A tryptophan on one helix of the target, a DUF4265 domain-containing protein from Pseudovibrio, borders a hydrophobic patch flanked by acidic residues. A 69-residue minibinder is modelled across this surface. Nothing here was measured: structures and binding effects alike are computational predictions.

Target sequence: MTSPRDIFEISLPLNPQDWHGYTSEQVWASAVGDGRYKLENTPFFAHGLALGDVVRARKSKGKLLFEAVMTPSGHATYRIIIEDEASPEEVNQFWGRLDALGCTCEDIEGDLPLFSIDVPPGIDLDTVRARLQEGEDYGVWSFEEACCPA

Starting binder: MASDESIFDAIRRFRRENPDATLEEREEFVERFAAENGLDPSKFRFSQRPSADSGMTSEEIVEAWRRRR

Predicted starting complex, target first:
Amino acid sequence: MTSPRDIFEISLPLNPQDWHGYTSEQVWASAVGDGRYKLENTPFFAHGLALGDVVRARKSKGKLLFEAVMTPSGHATYRIIIEDEASPEEVNQFWGRLDALGCTCEDIEGDLPLFSIDVPPGIDLDTVRARLQEGEDYGVWSFEEACCPA
Amino acid sequence: MASDESIFDAIRRFRRENPDATLEEREEFVERFAAENGLDPSKFRFSQRPSADSGMTSEEIVEAWRRRR
């Protein structure tokens, strides 16, 4: 019998007074021991969290509830919504600029045109912000910054 | 000729048309579509997590996003 890496669902509390109105968001995480978990996807609504963060979570009613970031990963988190009027060529071109820097994106389940963008450590965030802003200025997408490492 | 869809629109369309698609099927779709459009398919990840709890529709979420600015 083998039991490779276990994956868990962690509930992230959200402030329903934020623009989205949600009270919680779920993310996947792997256990690293002692009540700590490493985030395995990029949050779509929560602020101050990024892919690979090691967090503390507490078990409650069969769910894990997020409590705190224990070890920041050094990743950054951005989000975009693609504008309806943007041409496919423009969208692919502007995305290609982020791709070339090493950014990745994650789609959300459901019918939302929202994508989370992960920025691995070591990438110049001023450049990433500039590319995101260029896409917004050109009418390709709108964006937000959700987590910026110190 | 050239694609009439961005990679992001294609992902959303595939999801809508194939609600039961596995993670592997989604990755295979993106791999083909990204290659056809000169994009790196390894830059796209797919979540299989439950939806966030909310009483808002997708249209309402998009409107709320736009107003946050």

The binder's first helix sets Phe8 beside that tryptophan, Trp95, its short strand pairs with the target's Cys105 and Asp107, and its third helix lies against the target's Trp19. Each variant is built on, and compared with, the best so far: the working design.

## Variant 1: F44M and R49P

With F44M and R49P installed, the binder is predicted to be inferior. The binder's strand residue Phe44 rests on the target's Trp95 and Cys105, while its loop residue Arg49 forms a salt bridge with the target's Glu25. No reliable pose emerges, so either the lost ring or the constraining proline could be responsible.

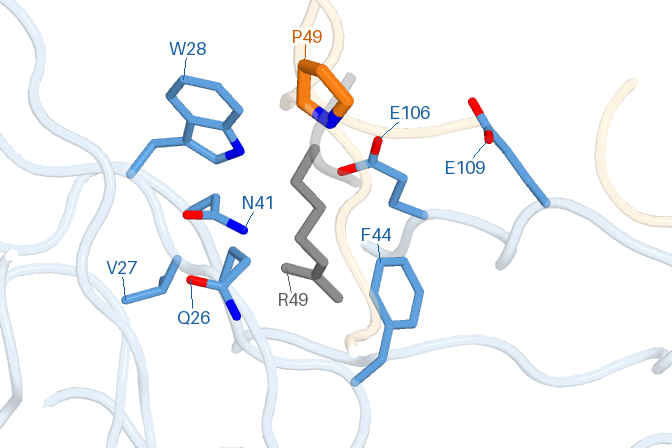
R49P near the target's Gln26, Trp28 and Asn41, with the old side chain gray, the new one orange and target residues blue. These views use one predicted model apiece and draw its polar contacts as dashes; only those that persist from model to model count as bonds in the text.

## Variant 2: R15V and R45D

Predicted binding with R15V and R45D worsens. Arg15, on the first helix, and Arg45, on the strand, make salt bridges to the target's Asp107 and Glu106 respectively. The variant cannot be placed confidently, but removing two positive charges and adding a negative one plausibly suits this acidic stretch poorly.

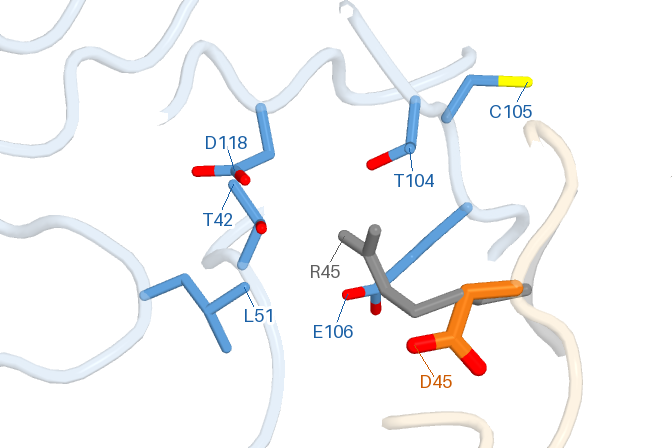
R45D beside the target's Thr42, Thr104 and Glu106.

## Variant 3: F33Y

Versus the working design, the F33Y variant is predicted to be the stronger binder. Phe33, on the second helix, has no consistent target contact, whereas tyrosine hydrogen-bonds to the target's Asn92. The added hydroxyl probably outweighs the packing lost elsewhere, on the target's Trp95 and Tyr22. F33Y is carried forward.

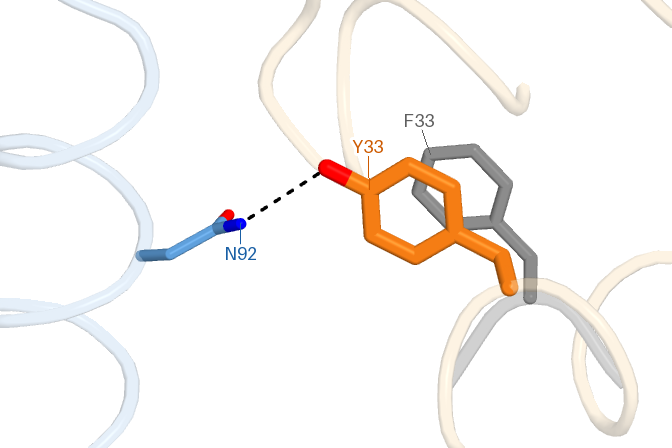
F33Y and the target's Asn92.

## Variant 4: S6R and Q48V

For S6R with Q48V, the prediction is sharply reduced binding. Ser6, just before the first helix, sits against the target's Pro88 and Val91, and the loop residue Gln48 makes a backbone hydrogen bond to the target's Trp28. Arginine may crowd the first site, or branched valine may strain the loop; without a dependable pose, the cause stays open.

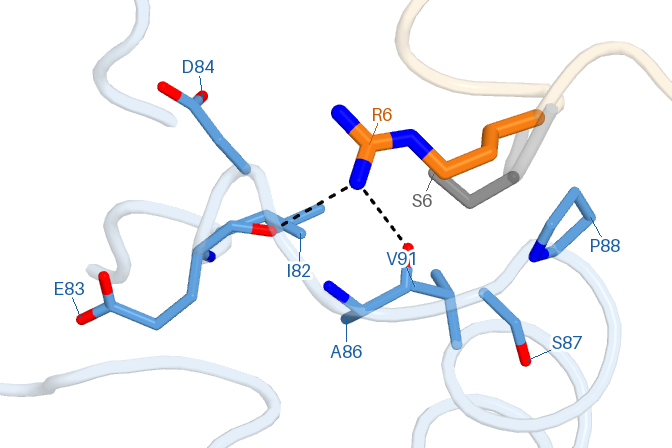
S6R near the target's Pro88 and Val91.

## Variant 5: R49G and V62A

With R49G and V62A installed, the binder is expected to be superior. Arg49 lies against the target's Trp28, Asn41 and Phe44, and Val62, on the third helix, against its Pro113. Both smaller replacements only graze the target, and although the binder's Arg16 now reaches the target's Asp111, several polar contacts disappear. The contacts do not explain the gain, though glycine may let the loop relax. Both substitutions are kept.

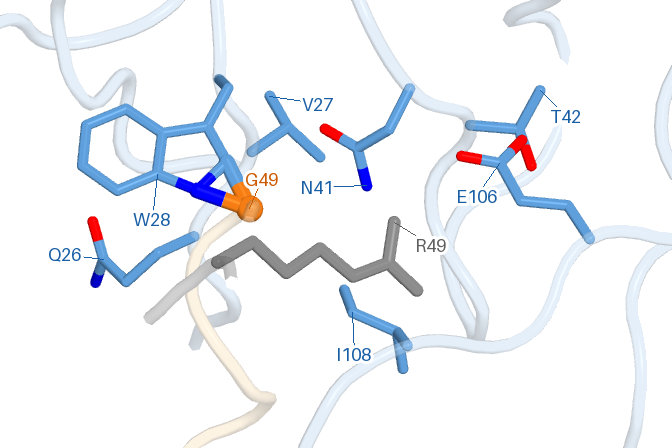
R49G near the target's Gln26, Trp28 and Asn41.

## Variant 6: F8W

Predicted binding with F8W worsens greatly. Phe8 fills a pocket lined by the target's Ile80, Ile82, Val91, Trp95, Cys105 and Phe115. The variant has no convincing pose, which suggests that the larger indole does not fit a space well matched to a phenyl ring.

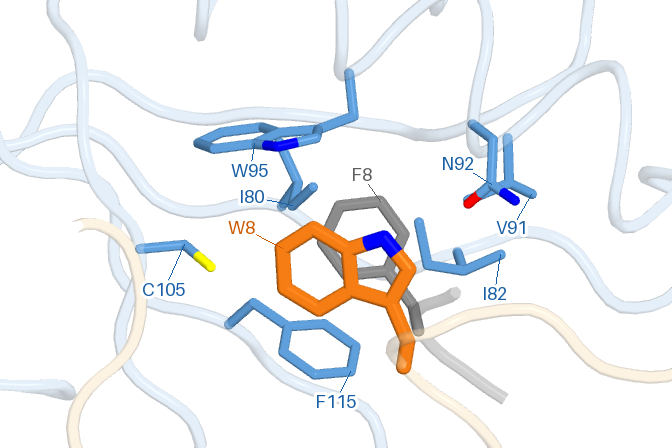
F8W among the target's Ile80, Ile82, Val91, Trp95 and Phe115.

## Variant 7: R45H and W65M

Against the working design, the variant with R45H and W65M is predicted to be much the weaker binder. His45 preserves the strand pairing but gives up arginine's hydrogen bond to the target's Thr104. On the third helix, Trp65 spreads over the target's Trp19, Arg79 to Ile81, and Ser142 to Glu144, and hydrogen-bonds to Ser142. Methionine picks up the target's Leu114 but loses Ile80, Ser142 and Glu144. Either loss could matter.

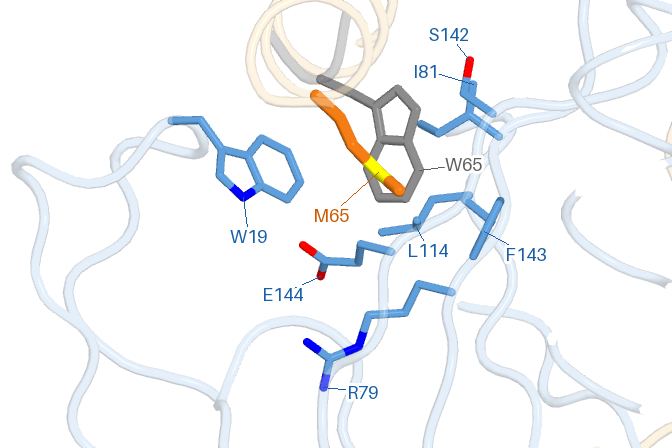
W65M with the target's Trp19, Arg79, Ile81 and Ser142.

## Variant 8: F8M

The prediction for F8M is a large drop in binding. Methionine occupies the same pocket but no longer reaches the target's Ile80, and the binder's Tyr33 loses its bond to the target's Asn92. Hydrophobicity alone seems insufficient: a flexible chain probably cannot reproduce the ring's close fit.

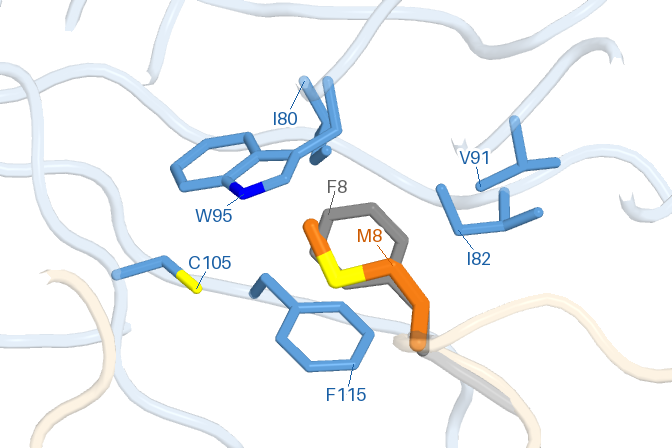
F8M among the target's Ile80, Val91, Trp95 and Phe115.

## Variant 9: I7S

With I7S installed, the binder is predicted to be far inferior. The binder's Ile7 meets the target's Asn92 through a backbone hydrogen bond that serine could also make, so the contacts offer no explanation. No trustworthy pose is found; perhaps isoleucine steadies the first helix within the binder's own fold.

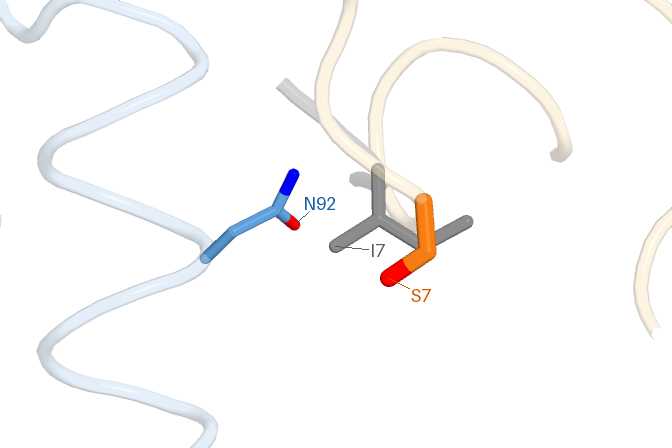
I7S beside the target's Asn92.

## Variant 10: F8Y and L39A

Computed binding with F8Y and L39A falls steeply. Tyrosine would push a hydroxyl into the hydrophobic pocket holding Phe8, while alanine trims Leu39, a loop residue touching the target's Asn92. The pose is uncertain and the effects inseparable, though a poor fit at position 8 would agree with the earlier substitutions there.

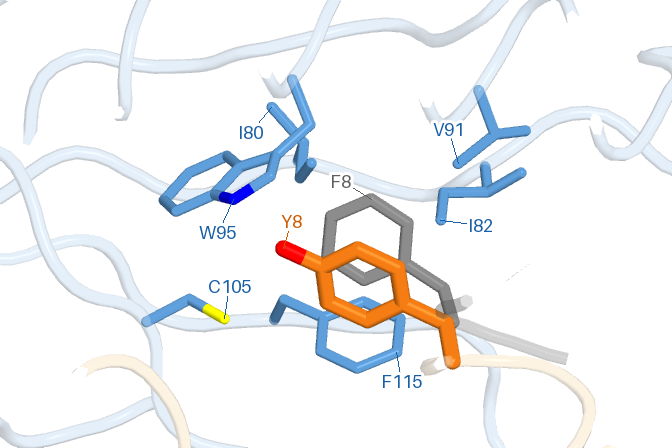
F8Y among the target's Ile80, Ile82, Trp95 and Phe115.

## Variant 11: P50M

Compared with the working design, P50M is predicted to give the stronger binder. In the loop after the strand, Pro50 touches the target's Glu9, Gln26, Val27 and Trp28. Methionine trades Val27 for Ile108, and the binder's Arg69 gains a hydrogen bond to the backbone of the target's Phe143. The longer hydrophobic reach may account for the improvement. P50M joins the working design.

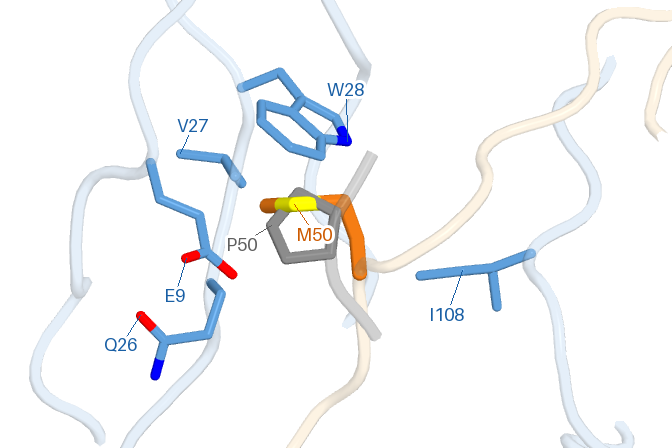
P50M with the target's Glu9, Gln26, Trp28 and Ile108.

## Variant 12: Q48R

The prediction for Q48R is essentially no change in binding. Arginine retains the backbone hydrogen bond to the target's Trp28 and also leans on that residue, apparently to little benefit. Gln48 stays.

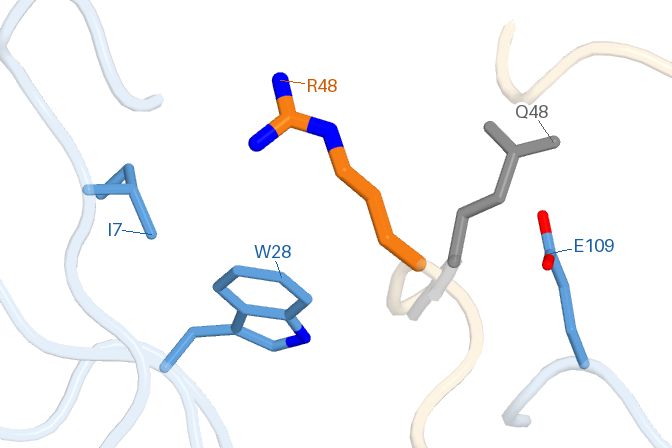
Q48R near the target's Trp28 and Glu109.

## Variant 13: S47G and Q48R

With S47G and Q48R installed, the modelled binder is inferior. Ser47, just past the strand, hydrogen-bonds to the target's Glu106 and touches its Ile108. Glycine bonds to Glu106 and Asp107 through its backbone but loses Ile108, while Arg48 exchanges its bond to Trp28 for a salt bridge with the target's Glu9. Since Q48R alone looks neutral, the cost probably comes from glycine in this particular loop sequence.

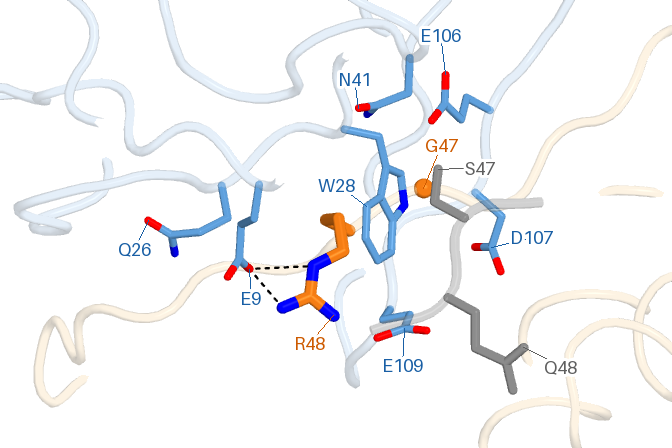
S47G and Q48R with the target's Glu9, Trp28, Glu106 and Asp107.

## Variant 14: S47G and M50P

Predicted binding with S47G and M50P improves. Gly47 again bonds through its backbone, but the restored proline settles somewhere new, on the target's Tyr22, Phe45 and Leu112. The binder's Arg26 also gains hydrogen bonds to the backbone of the target's Asp107 and Ile108. This sequence differs from variant 5 only by Gly47, so glycine appears to help when proline occupies position 50, perhaps by letting the loop rearrange. Both substitutions are carried forward.

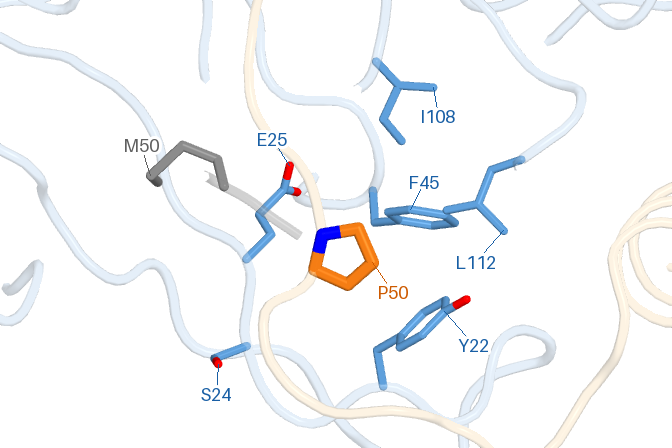
M50P with the target's Tyr22, Phe45 and Leu112, the old binder laid onto the new pose.

## Variant 15: Q48E

Next to the working design, the Q48E variant is predicted to be the weaker binder. Gln48 now lies against the target's Gln26, Trp28 and Glu109, pairing backbones with Glu109. Glutamate keeps only the Trp28 packing and puts its charge close to Glu109, and the binder's Arg26 loses its new bonds. Repulsion is the likely cause.

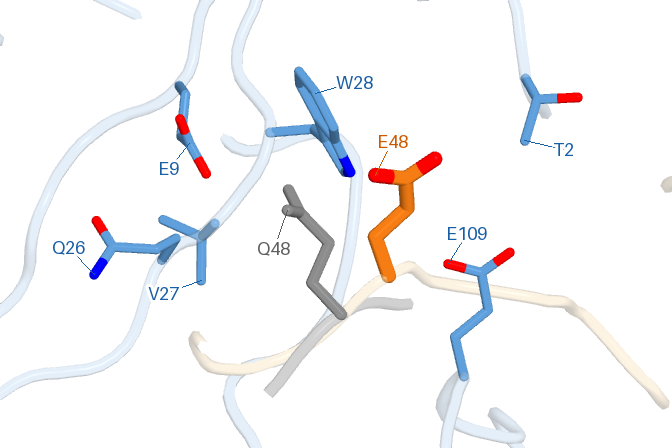
Q48E near the target's Gln26, Trp28 and Glu109.

## Variant 16: Y33F and W65F

For Y33F with W65F, the prediction is greatly reduced binding. Phe33 cannot hydrogen-bond to the target's Asn92, and Phe65, though covering much the same surface as tryptophan, lacks the indole NH to bond with the target's Ser142. Variant 3 suggests that the missing hydroxyl costs something; the share due to position 65 is unresolved.

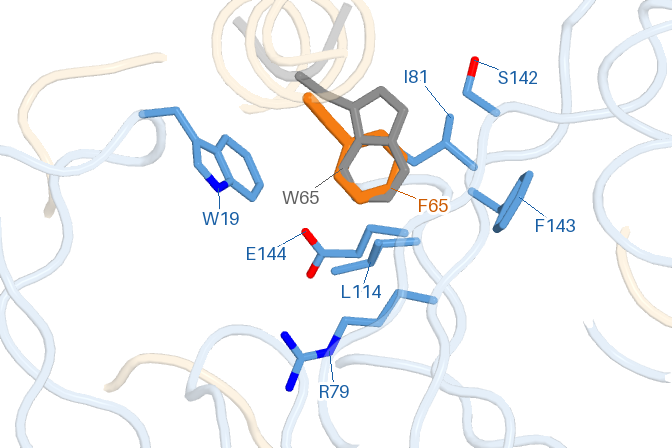
W65F with the target's Trp19, Arg79, Ser142 and Phe143.

## Variant 17: S58P

With S58P installed, the binder is expected to be about equivalent. At the start of the third helix, both serine and proline rest on the target's Asp111. Helices often tolerate proline in their first turn, which may explain the indifference. Ser58 stays.

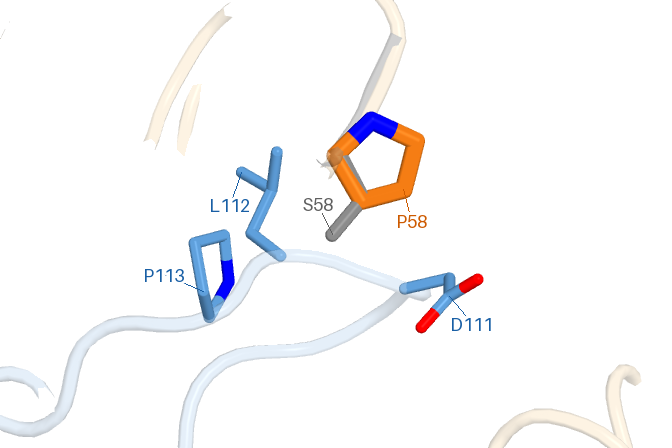
S58P beside the target's Asp111, Leu112 and Pro113.

## What the target wants

The best design is variant 14, carrying F33Y, S47G, R49G and V62A. Its interface is modelled confidently, and its predicted binding is far better than the starting binder's.

Final binder: MASDESIFDAIRRFRRENPDATLEEREEFVERYAAENGLDPSKFRFGQGPSADSGMTSEEIAEAWRRRR

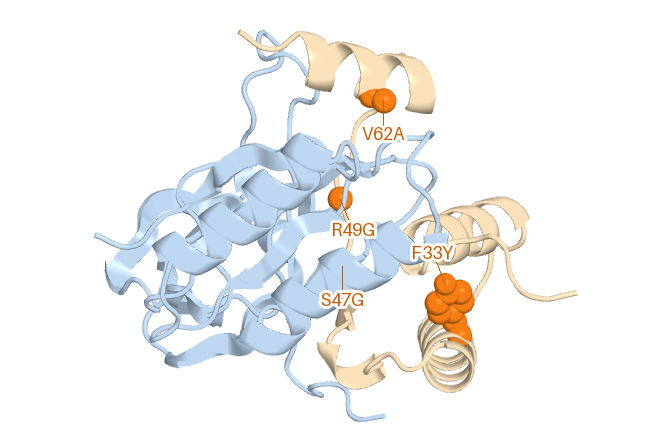
The whole final complex, with the target pale blue, the binder pale orange and side chains that differ from the start as orange spheres.

The predictions favor phenylalanine at binder position 8, in the pocket beside the target's Trp95, with isoleucine next to it and tyrosine at 33 to reach the target's Asn92. They also support Trp65 against the target's Trp19 and Ser142, Phe44 on the paired strand, and Arg15 and Arg45 facing the target's Asp107 and Glu106, although these four were only changed alongside other substitutions.

In the loop after the strand, the models prefer glycines at 47 and 49 together with Pro50, a combination best judged as a whole. They argue against a larger or more flexible side chain at 8, serine at 7, negative charge at 48 near the target's Glu109, and, less certainly, stripping positive charge from the face that meets the target's acidic strand.